# Reshaping the Loops of a Nanobody Against a Mor Transcription Activator Domain

The target is a Mor transcription activator domain protein from Clostridia, perhaps one domain of it: MDNIKIQDLQGEQRQIAETIGLEAYLKLVKIYGGTNIYIAKIDKLLSIKRDEEIVKRFNGYNFKSLANQYRLSERAVREIINRENSRILNQQLSFFDDS

The binder is a nanobody, a single antibody domain, and this is its starting sequence: QVQLVESGGGLVQVGGSLRLSCVVSGSTISYFGMGWYRQAPGKRREMVADILGDGDTNYAGSVKGRFTISRDNAKKTSYLQMNNVKPEDTGVYYCRLNAALAYWGQGTQVTVSS

Modelled complex:
Amino acid sequence: MDNIKIQDLQGEQRQIAETIGLEAYLKLVKIYGGTNIYIAKIDKLLSIKRDEEIVKRFNGYNFKSLANQYRLSERAVREIINRENSRILNQQLSFFDDS
Amino acid sequence: QVQLVESGGGLVQVGGSLRLSCVVSGSTISYFGMGWYRQAPGKRREMVADILGDGDTNYAGSVKGRFTISRDNAKKTSYLQMNNVKPEDTGVYYCRLNAALAYWGQGTQVTVSS
Repeated sequence: MDNIKIQDLQGEQRQIAETIGLEAYLKLVKIYGGTNIYIAKIDKLLSIKRDEEIVKRFNGYNFKSLANQYRLSERAVREIINRENSRILNQQLSFFDDS
Repeated sequence: QVQLVESGGGLVQVGGSLRLSCVVSGSTISYFGMGWYRQAPGKRREMVADILGDGDTNYAGSVKGRFTISRDNAKKTSYLQMNNVKPEDTGVYYCRLNAALAYWGQGTQVTVSS
């Protein structure tokens, strides 16, 4: 792959390589070549940080306040908090036994 | 399995000080808030103080200026420093890990005597 140059690329492949650099583009080819991948929207990625803040600010009861602050439904806030609780429990238990 | 163990309760004279500790096992505490609650005989359990995952603190009006909540994430421990205690501070003190399912300790008795 060391002899591949940016002028060897066409269309969207060249545009991607020009945007992120040829070296990074060739890493994508090595790992994902020949497959379809979805590039996440920035709003989805930003929700990761929002969800972390919600968990950190949760006081055990403030579902309504968090929902209003982050412009989410109360159901969405409950789902975010439940998901993080499950993730932490699964991480803590997965290295040892079921106890 | 998440477990919370309170310690530091006991008998304390009016105007005195006491420090409660809550050690958490089976989970990190750095992502979650922690709270201290108390229950006097014949009364409902009430919030005393909490410290959120981002470090913000909140206090019941009856304890503001007298009690201080803190945490040490490396030791997985929350502290409640009780200063200038009053008879109405008597009760069982519980710590809580603020996850979607509440995790509570067994409680530690604080008795304020004159």

Residues are numbered sequentially along each chain shown, not by an antibody scheme. Structures and effects alike are computed, not measured: every effect reported here rests on how a structure prediction model scores the interface. Whether any of these binders really binds is unknown.

The site examined on the target has two parts. One is helical: Val55, Lys56, Arg57, Phe63, Arg78, Ile81, Asn82, Glu84, Asn85, Arg87, Ile88, Leu89 and Gln92. The other is a loop of Phe58, Asn59, Gly60 and Tyr61. The surface therefore mixes greasy patches, positive charge and polar groups. The binder can meet it with three loops, CDR1, CDR2 and CDR3.

Each mutant below is compared with the parent, the best binder up to that point. The first parent is the starting nanobody, which the model doesn't place on the target with confidence.

## Leu52→Phe + Asn98→Gly

Q: A supervisor asks for a check: is the Leu52→Phe + Asn98→Gly mutant, altered in CDR2 and CDR3, a better binder than the parent?

A: No, it is predicted to be a poorer binder, and the parent stays. Phe52 is larger and aromatic where leucine is merely greasy, while Gly98 has no side chain and gives up asparagine's polar amide. Neither parent nor mutant has a trustworthy placement, so the contacts cannot say which replacement does the harm.

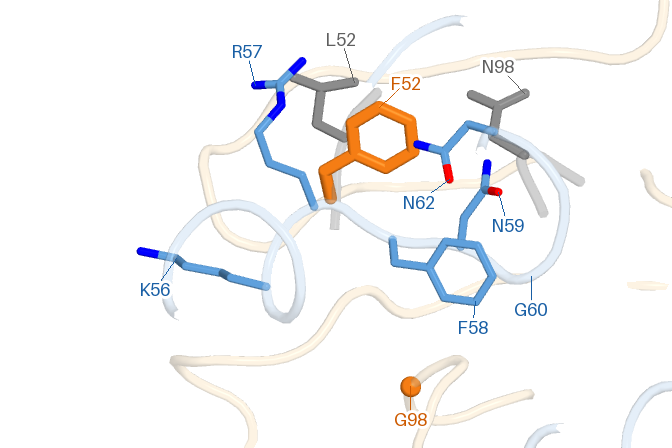
Close-up of Leu52→Phe + Asn98→Gly near the target's Arg57, Phe58 and Asn59, with old side chains gray, new ones orange and target residues blue. Each close-up shows one of several predicted models, with close polar atoms joined by dashes; the discussion ignores those that don't recur across predictions.

## Phe32→Gly + Arg96→Gln

Q: Does the Phe32→Gly + Arg96→Gln mutant, with one replacement in CDR1 and one in CDR3, outperform the parent at binding?

A: No, it is expected to underperform, so neither replacement is kept. Gly32 removes a whole aromatic ring, and Gln96 trades a positive charge for a neutral amide. Losing greasy surface and charge together may well cost binding, but without a dependable pose this is only an inference.

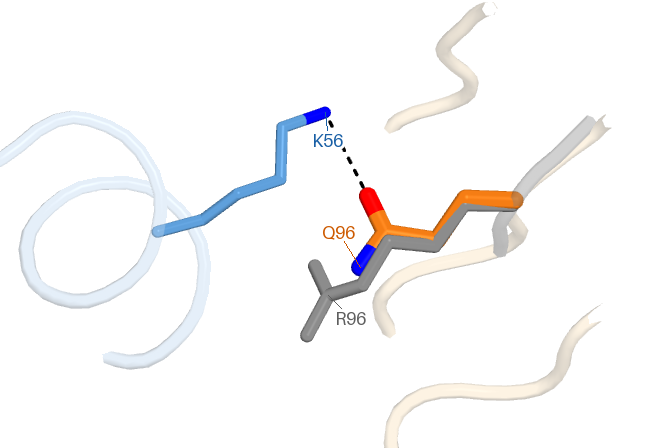
Close-up of Arg96→Gln near the target's Lys56, with the old binder laid onto the new pose.

## Asp54→Glu + Asn98→Arg

Q: For the Asp54→Glu + Asn98→Arg mutant, changed in CDR2 and CDR3, indicate the direction of any change in binding to the target.

A: Downward: binding is predicted to deteriorate, and the parent is unchanged. Glu54 keeps the negative charge of aspartate on a longer side chain. Arg98 is a bigger change, putting a long, positively charged group where a short, neutral one was. The model settles on no clear arrangement before or after, so the cause stays open.

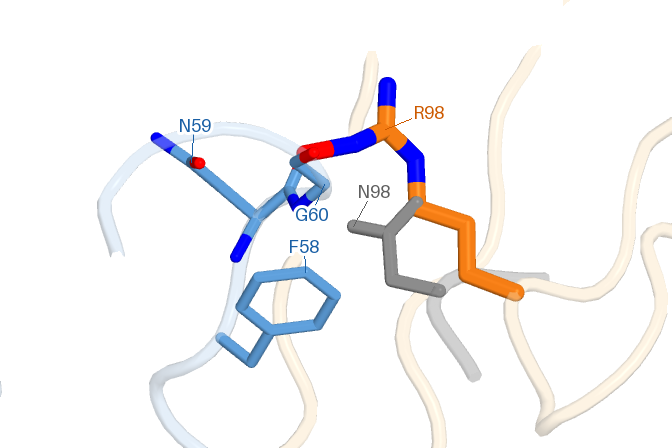
Close-up of Asn98→Arg near the target's Phe58, Asn59 and Gly60.

## Leu52→Phe + Arg96→Lys

Q: Does Leu52→Phe + Arg96→Lys, a pairing of CDR2 and CDR3 replacements, weaken binding?

A: Yes, by prediction it does, and the parent is retained. Lys96 preserves the positive charge of arginine but lacks its broad, flat head group. Phe52 appears for a second time, again in a losing pair, which is suggestive but no proof against it. No reliable contacts are available to explain the result.

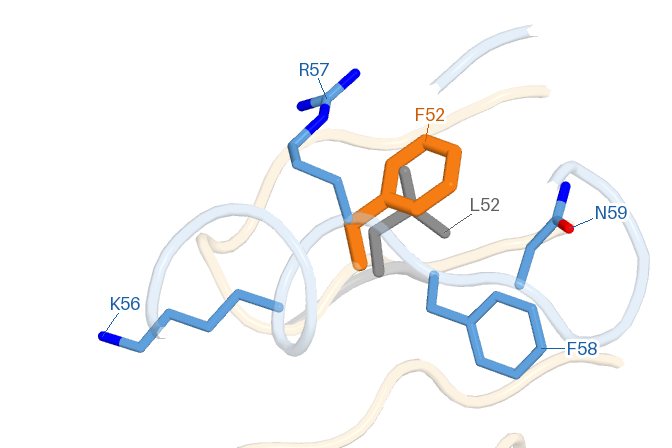
Close-up of Leu52→Phe near the target's Lys56, Arg57, Phe58 and Asn59.

## Gly53→Pro + Asn98→Gly

Q: Is the predicted binding of the nanobody to the target lower or higher after Gly53→Pro + Asn98→Gly, in CDR2 and CDR3?

A: Lower, and the parent carries on as it was. Proline is the most rigid residue and glycine the most flexible, so these replacements stiffen one loop and loosen another. Either change could disturb a loop's shape. The modelled placement is too uncertain to test that idea.

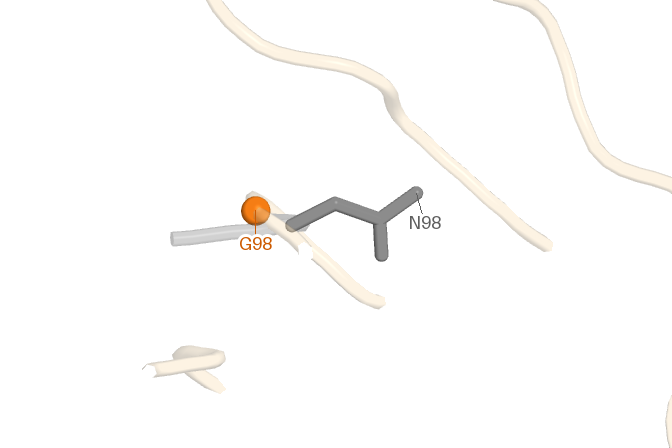
Close-up of Asn98→Gly, with the old binder laid onto the new pose and no target residue close enough to be drawn.

## Phe32→Leu + Gly53→Glu

Q: With respect to the target, is the Phe32→Leu + Gly53→Glu mutant, altered in CDR1 and CDR2, predicted to be an improvement on the parent?

A: No, a step backward, so both replacements are dropped. Leu32 remains greasy but loses the aromatic ring. Glu53 introduces a negative charge where there was no side chain at all. With neither binder placed convincingly, the effects of the two cannot be separated.

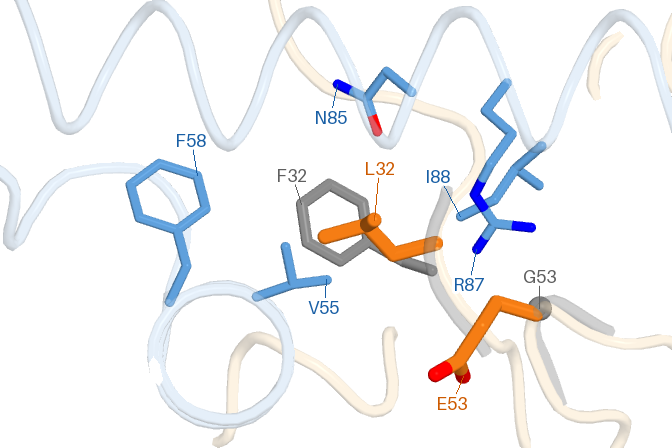
Close-up of Phe32→Leu + Gly53→Glu near the target's Val55, Asn85, Arg87 and Ile88, with the old binder laid onto the new pose.

## Asp50→Arg + Gly53→Phe

Q: A colleague would be grateful for help: is the Asp50→Arg + Gly53→Phe mutant, with both replacements in CDR2, a better binder than the parent?

A: No, it is computed to be a poorer binder, and the parent holds its place. Arg50 reverses the charge of aspartate, and Phe53 adds a large ring to a bare position. The target's site already contains Lys56, Arg57, Arg78 and Arg87, so another positive charge may be unwelcome. No firm pose confirms this.

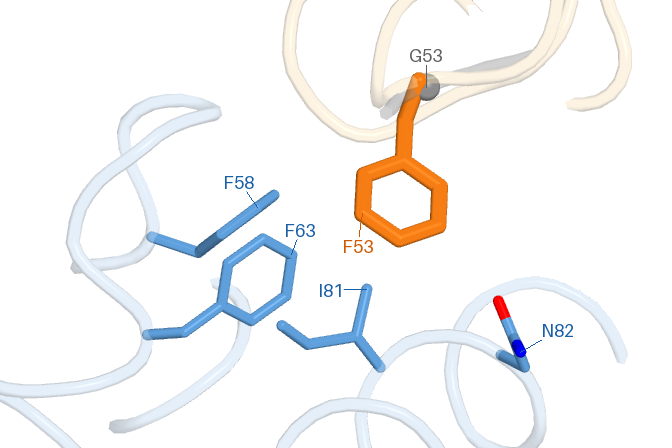
Close-up of Gly53→Phe near the target's Phe58, Phe63, Ile81 and Asn82, with the old binder laid onto the new pose.

## Phe32→Glu + Ala100→Phe

Q: Does the Phe32→Glu + Ala100→Phe mutant, changed in CDR1 and CDR3, outperform the parent at binding?

A: No, the model expects it to underperform, and the parent is kept. Glu32 swaps a greasy ring for a negative charge, while Phe100 puts a large ring in place of a single methyl group. The mutant thus loses an aromatic group in one loop and gains one in another. The contacts are too uncertain to show why this exchange fails.

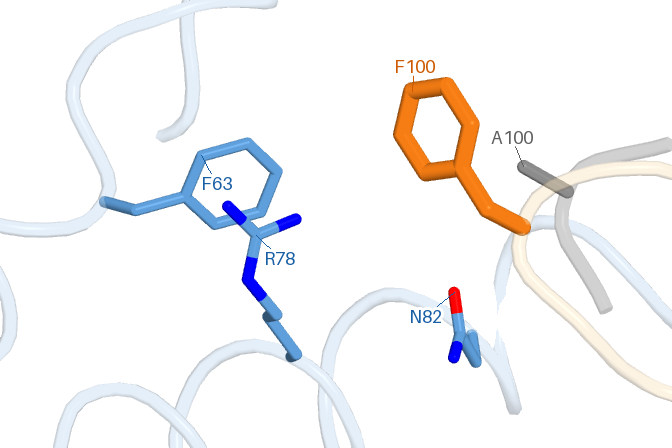
Close-up of Ala100→Phe near the target's Phe63, Arg78 and Asn82, with the old binder laid onto the new pose.

## Gly26→Phe + Asp54→Arg

Q: For the Gly26→Phe + Asp54→Arg mutant, with replacements in CDR1 and CDR2, indicate the direction of any change in binding to the target.

A: Downward: binding is predicted to deteriorate, leaving the parent in place. Phe26 adds greasy, aromatic surface. Arg54 turns a negative charge positive, which could be unfavorable beside a target site that includes Lys56 and Arg57. That is an inference from charge alone, since no dependable pose supports it.

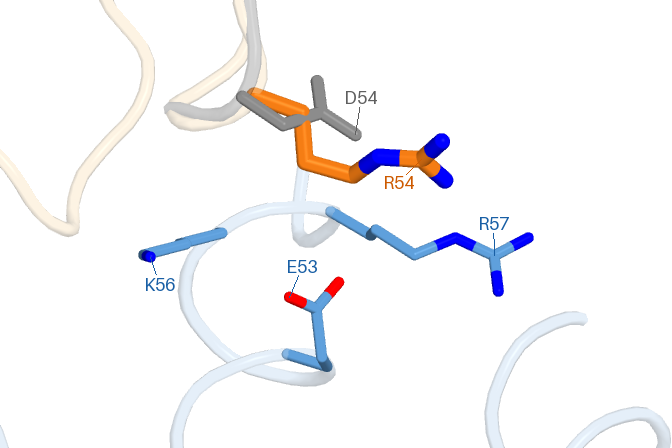
Close-up of Asp54→Arg near the target's Glu53, Lys56 and Arg57.

## Phe32→Ile + Asp50→Ala

Q: Does Phe32→Ile + Asp50→Ala, in CDR1 and CDR2, weaken binding?

A: No, predicted binding looks about the same, so the parent is not replaced. In the mutant's model, Ile32 rests against the target's Ile88 and Leu89, a sensible meeting of greasy side chains. Ala50 finds no lasting partner. The parent has no reliable contacts for comparison, so why the two come out level is unclear.

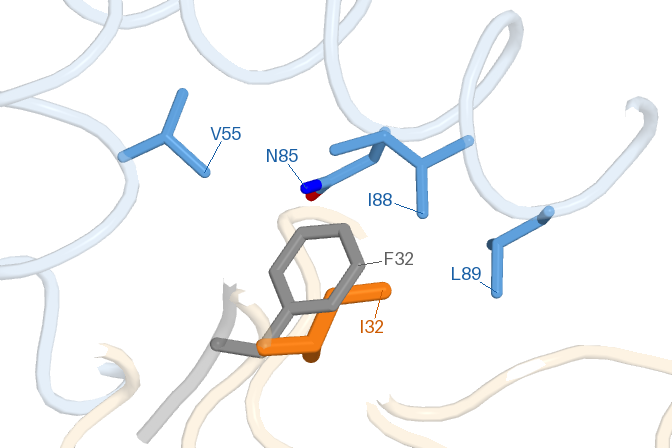
Close-up of Phe32→Ile near the target's Val55, Asn85, Ile88 and Leu89.

## Gly53→Ile + Ala100→Val

Q: Is the predicted binding of the nanobody to the target lower or higher after Gly53→Ile + Ala100→Val, in CDR2 and CDR3?

A: Higher, and this mutant becomes the new parent. Ile53 now lies against the target's Val55. Val100 nestles against Phe63, Ile81 and Asn82, and its backbone hydrogen-bonds to Asn85. The likely gain is greasy surface of moderate size facing greasy target residues. The two replacements arrive together, so their shares are unknown.

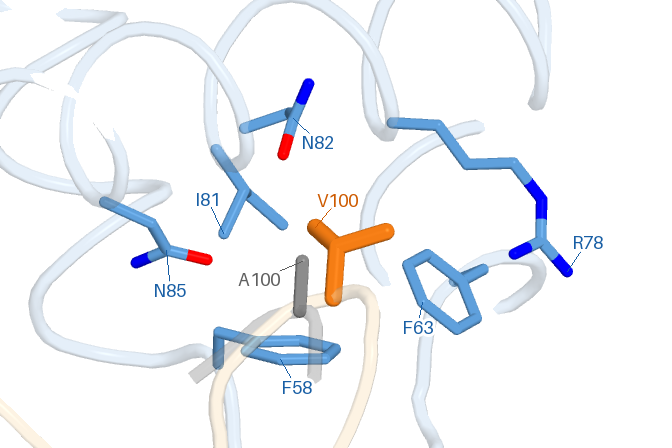
Close-up of Ala100→Val near the target's Phe63, Ile81, Asn82 and Asn85.

## Phe32→Tyr + Tyr103→Glu

Q: With respect to the target, is the Phe32→Tyr + Tyr103→Glu mutant, altered in CDR1 and CDR3, predicted to be an improvement on the parent?

A: No, a large step backward, and the parent with Ile53 and Val100 remains. In that parent, Phe32 sits against the target's Asn85, Ile88 and Leu89, and Tyr103 also touches Leu89. In the mutant the model loses its confident placement altogether. A charged Glu103 suits greasy Leu89 poorly, which may be part of the reason, though the added hydroxyl of Tyr32 cannot be cleared.

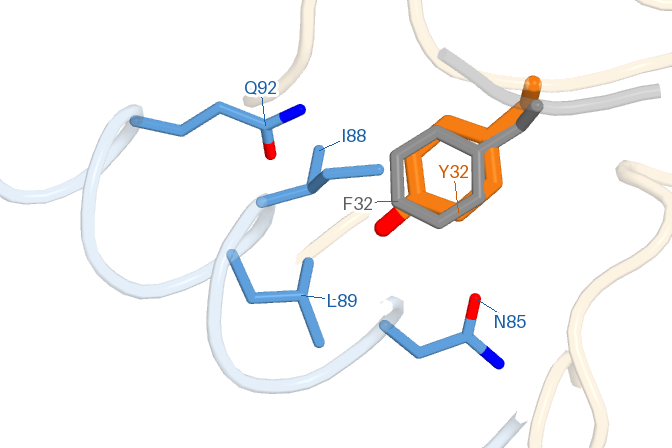
Close-up of Phe32→Tyr near the target's Asn85, Ile88, Leu89 and Gln92.

## Gly26→Trp + Ser27→Pro

Q: Another check is requested: is the Gly26→Trp + Ser27→Pro mutant, with neighboring replacements in CDR1, a better binder than the parent?

A: Yes, by a large predicted margin, and it becomes the new parent. Gly26 has no steady partner, and Ser27 only grazes the target's Ile88 and Leu89. Trp26 now covers Leu89 and Gln92 and hydrogen-bonds to Gln92, while Pro27 settles against Leu89. Tryptophan plausibly suits this spot because it is both broad and able to hydrogen-bond. Its share and proline's are not separated.

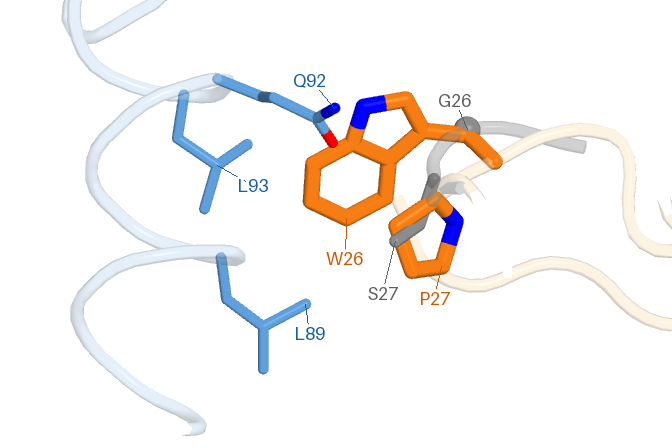
Close-up of Gly26→Trp + Ser27→Pro near the target's Leu89, Gln92 and Leu93, with the old binder laid onto the new pose.

## Leu52→Thr + Asp54→Gly

Q: Does the Leu52→Thr + Asp54→Gly mutant, with both replacements in CDR2, outperform the parent at binding?

A: Yes, it is predicted to outperform, and both replacements are carried forward. Thr52 keeps leucine's contacts with the target's Arg57 and Asn59. Asp54 gives up a salt bridge with Arg57, but Gly54 forms a backbone-to-backbone hydrogen bond with Lys56. Ile53 gains one with Lys56 too, and the binder's Asp50 now rests against Tyr61. These new contacts may outweigh the lost charge pairing, though how much each replacement contributes is unknown.

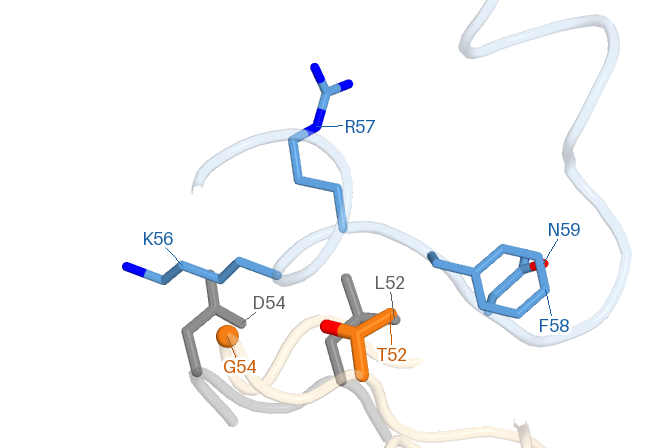
Close-up of Leu52→Thr + Asp54→Gly near the target's Lys56, Arg57, Phe58 and Asn59.

## Ile53→Phe + Asn58→Asp

Q: For the Ile53→Phe + Asn58→Asp mutant, changed twice in CDR2, indicate the direction of any change in binding to the target.

A: Downward: binding is predicted to deteriorate greatly, and the parent stands. There, Ile53 lies against the target's Val55 and Lys56 and shares a backbone-to-backbone hydrogen bond with Lys56. Asn58 makes only slight contact with Asn59 and Tyr61. The mutant has no trustworthy pose. Phenylalanine may be too bulky for the place isoleucine fills, but Asp58 changes at the same time.

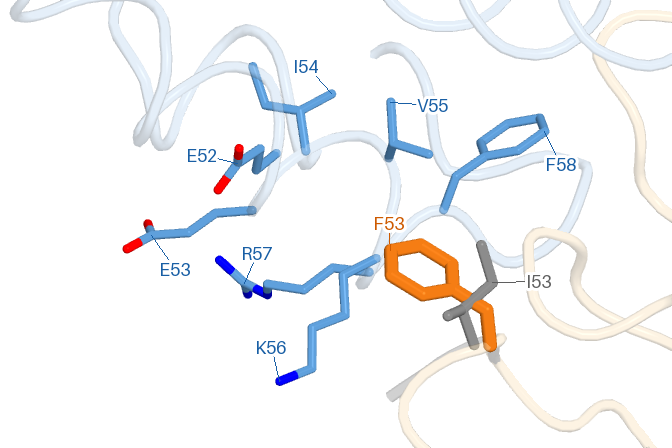
Close-up of Ile53→Phe near the target's Val55, Lys56 and Arg57, with the mutant laid onto the parent's pose.

## Tyr31→Asp + Arg96→Ala

Q: Does Tyr31→Asp + Arg96→Ala, in CDR1 and CDR3, weaken binding?

A: Yes, the model predicts a large loss, and the parent is kept. Tyr31 leans on the target's Ile88, and the side chain of Arg96 hydrogen-bonds to the backbone of Gly60 while also lying against that residue. Asp31 is small and charged, and Ala96 is too short and nonpolar to replace arginine's bond. Losing both contacts probably hurts, but the mutant's uncertain placement hides the balance between them.

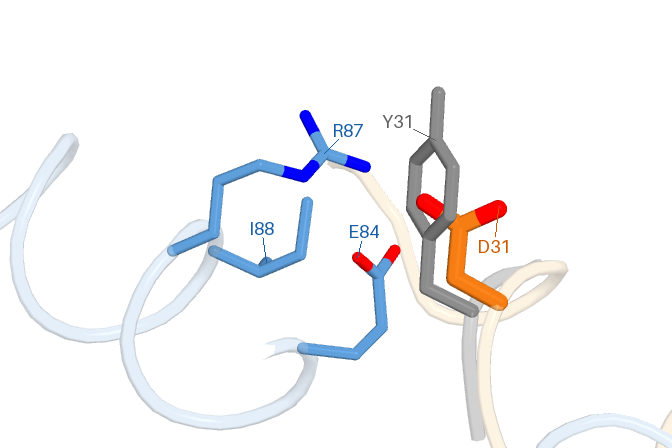
Close-up of Tyr31→Asp near the target's Glu84, Arg87 and Ile88, with the mutant laid onto the parent's pose.

## Tyr31→Trp + Ala99→Gly

Q: Is the predicted binding of the nanobody to the target lower or higher after Tyr31→Trp + Ala99→Gly, in CDR1 and CDR3?

A: Lower, so the parent continues unchanged. Trp31 still rests against the target's Ile88, just as tyrosine does. The visible difference is in CDR3: Ala99 sits snugly against Asn85, whereas Gly99 has only faint contact with Asn85 and Phe58. The missing methyl group may explain some of the loss, although a cost from the larger Trp31 is not excluded.

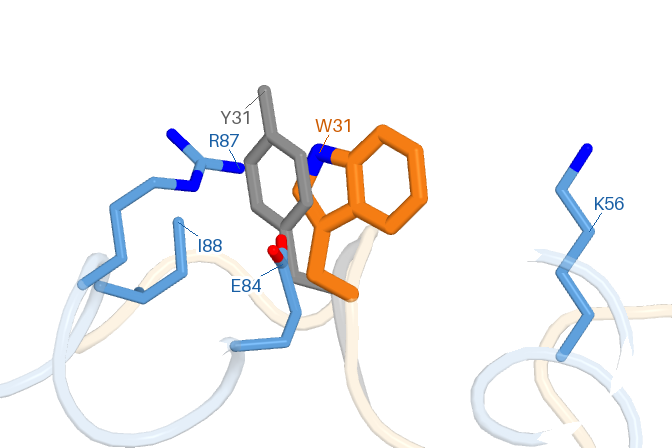
Close-up of Tyr31→Trp near the target's Lys56, Glu84, Arg87 and Ile88.

## Phe32→Arg + Gly54→Gln

Q: With respect to the target, is the Phe32→Arg + Gly54→Gln mutant, altered in CDR1 and CDR2, predicted to be an improvement on the parent?

A: No, a large step backward, and neither replacement survives. The parent's Phe32 covers the target's Asn85, Ile88 and Leu89, and Gly54 holds its backbone-to-backbone hydrogen bond with Lys56. With Arg32 and Gln54, no confident placement is left. A positive charge is a poor match for Ile88 and Leu89, a likely part of the trouble, while the effect of Gln54 alone is unknown.

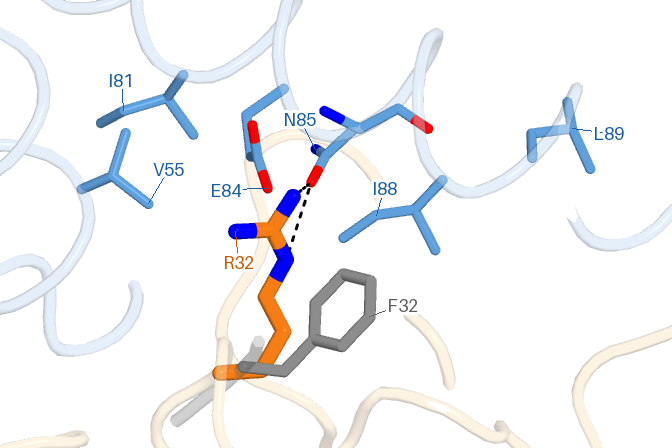
Close-up of Phe32→Arg near the target's Asn85, Ile88 and Leu89.

## Trp26→Gly + Thr52→Glu

Q: One more check: is the Trp26→Gly + Thr52→Glu mutant, with replacements in CDR1 and CDR2, a better binder than the parent?

A: No, it is predicted to be a far poorer binder, and the parent stays. Trp26 covers the target's Leu89 and Gln92 and hydrogen-bonds to Gln92, and Gly26 has no side chain to do either. Thr52 touches Arg57 and Asn59. Glu52 might be expected to attract Arg57, yet no reliable pose shows it doing so. Loss of the tryptophan is a reasonable suspect, not an isolated cause.

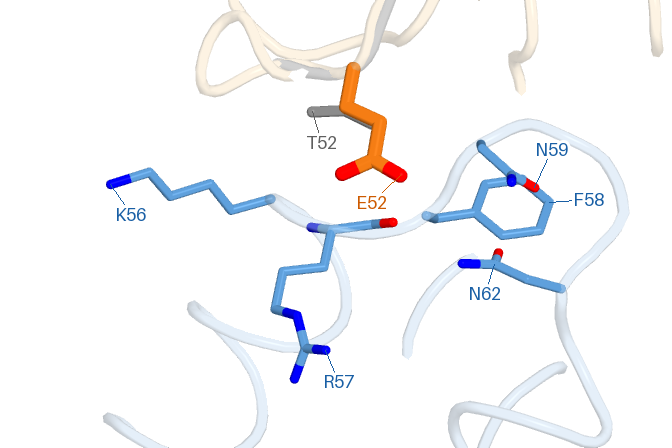
Close-up of Thr52→Glu near the target's Lys56, Arg57 and Asn59, with the mutant laid onto the parent's pose.

## The best binder of the series

The last parent is the overall best. It carries Gly26→Trp, Ser27→Pro, Leu52→Thr, Gly53→Ile, Asp54→Gly and Ala100→Val, and is predicted to bind far better than the starting nanobody. Its modelled interface earns only moderate confidence. Its sequence is: QVQLVESGGGLVQVGGSLRLSCVVSWPTISYFGMGWYRQAPGKRREMVADITIGGDTNYAGSVKGRFTISRDNAKKTSYLQMNNVKPEDTGVYYCRLNAVLAYWGQGTQVTVSS

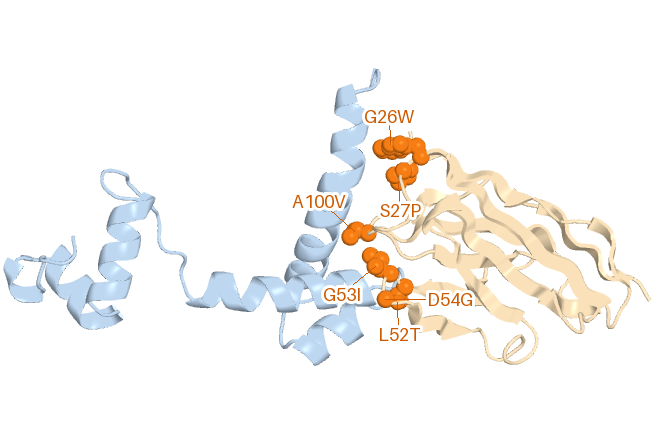
The whole final complex, with the target pale blue, the binder pale orange, and the side chains that differ from the start shown as orange spheres.

## What this target wants from a binder

The predictions favor a greasy, largely aromatic CDR1 over the target's helix from Asn85 to Gln92. Position 26 appears to want tryptophan, which covers Leu89 and Gln92, with proline beside it at 27. Position 32 wants a greasy side chain: phenylalanine is the best supported, isoleucine comes out level in one pair, and glycine or charged residues appear only in losing mutants. Tyrosine at 31 and 103 completes the patch, and a charge at either is best avoided.

In CDR2, the predictions favor threonine at 52, isoleucine at 53 and glycine at 54, facing Val55 to Asn59. Phenylalanine at 52 or 53 appears only in losing pairs, as do glutamate, arginine and glutamine at 54. Asp50 hydrogen-bonds to Tyr61 in the final model, yet its replacement by alanine in an early pair costs nothing clear, so its value is uncertain.

In CDR3, valine at 100 fits among Phe63, Ile81 and Asn82, where phenylalanine fares worse in its one pair. Arg96 and Asn98 use their side chains to hydrogen-bond to the backbones of Gly60 and Asn59, and every mutant that changes either is predicted to be worse. Ala99 adds a small contact with Asn85.

Since every mutant carries two replacements, these are preferences to test one at a time, not settled rules.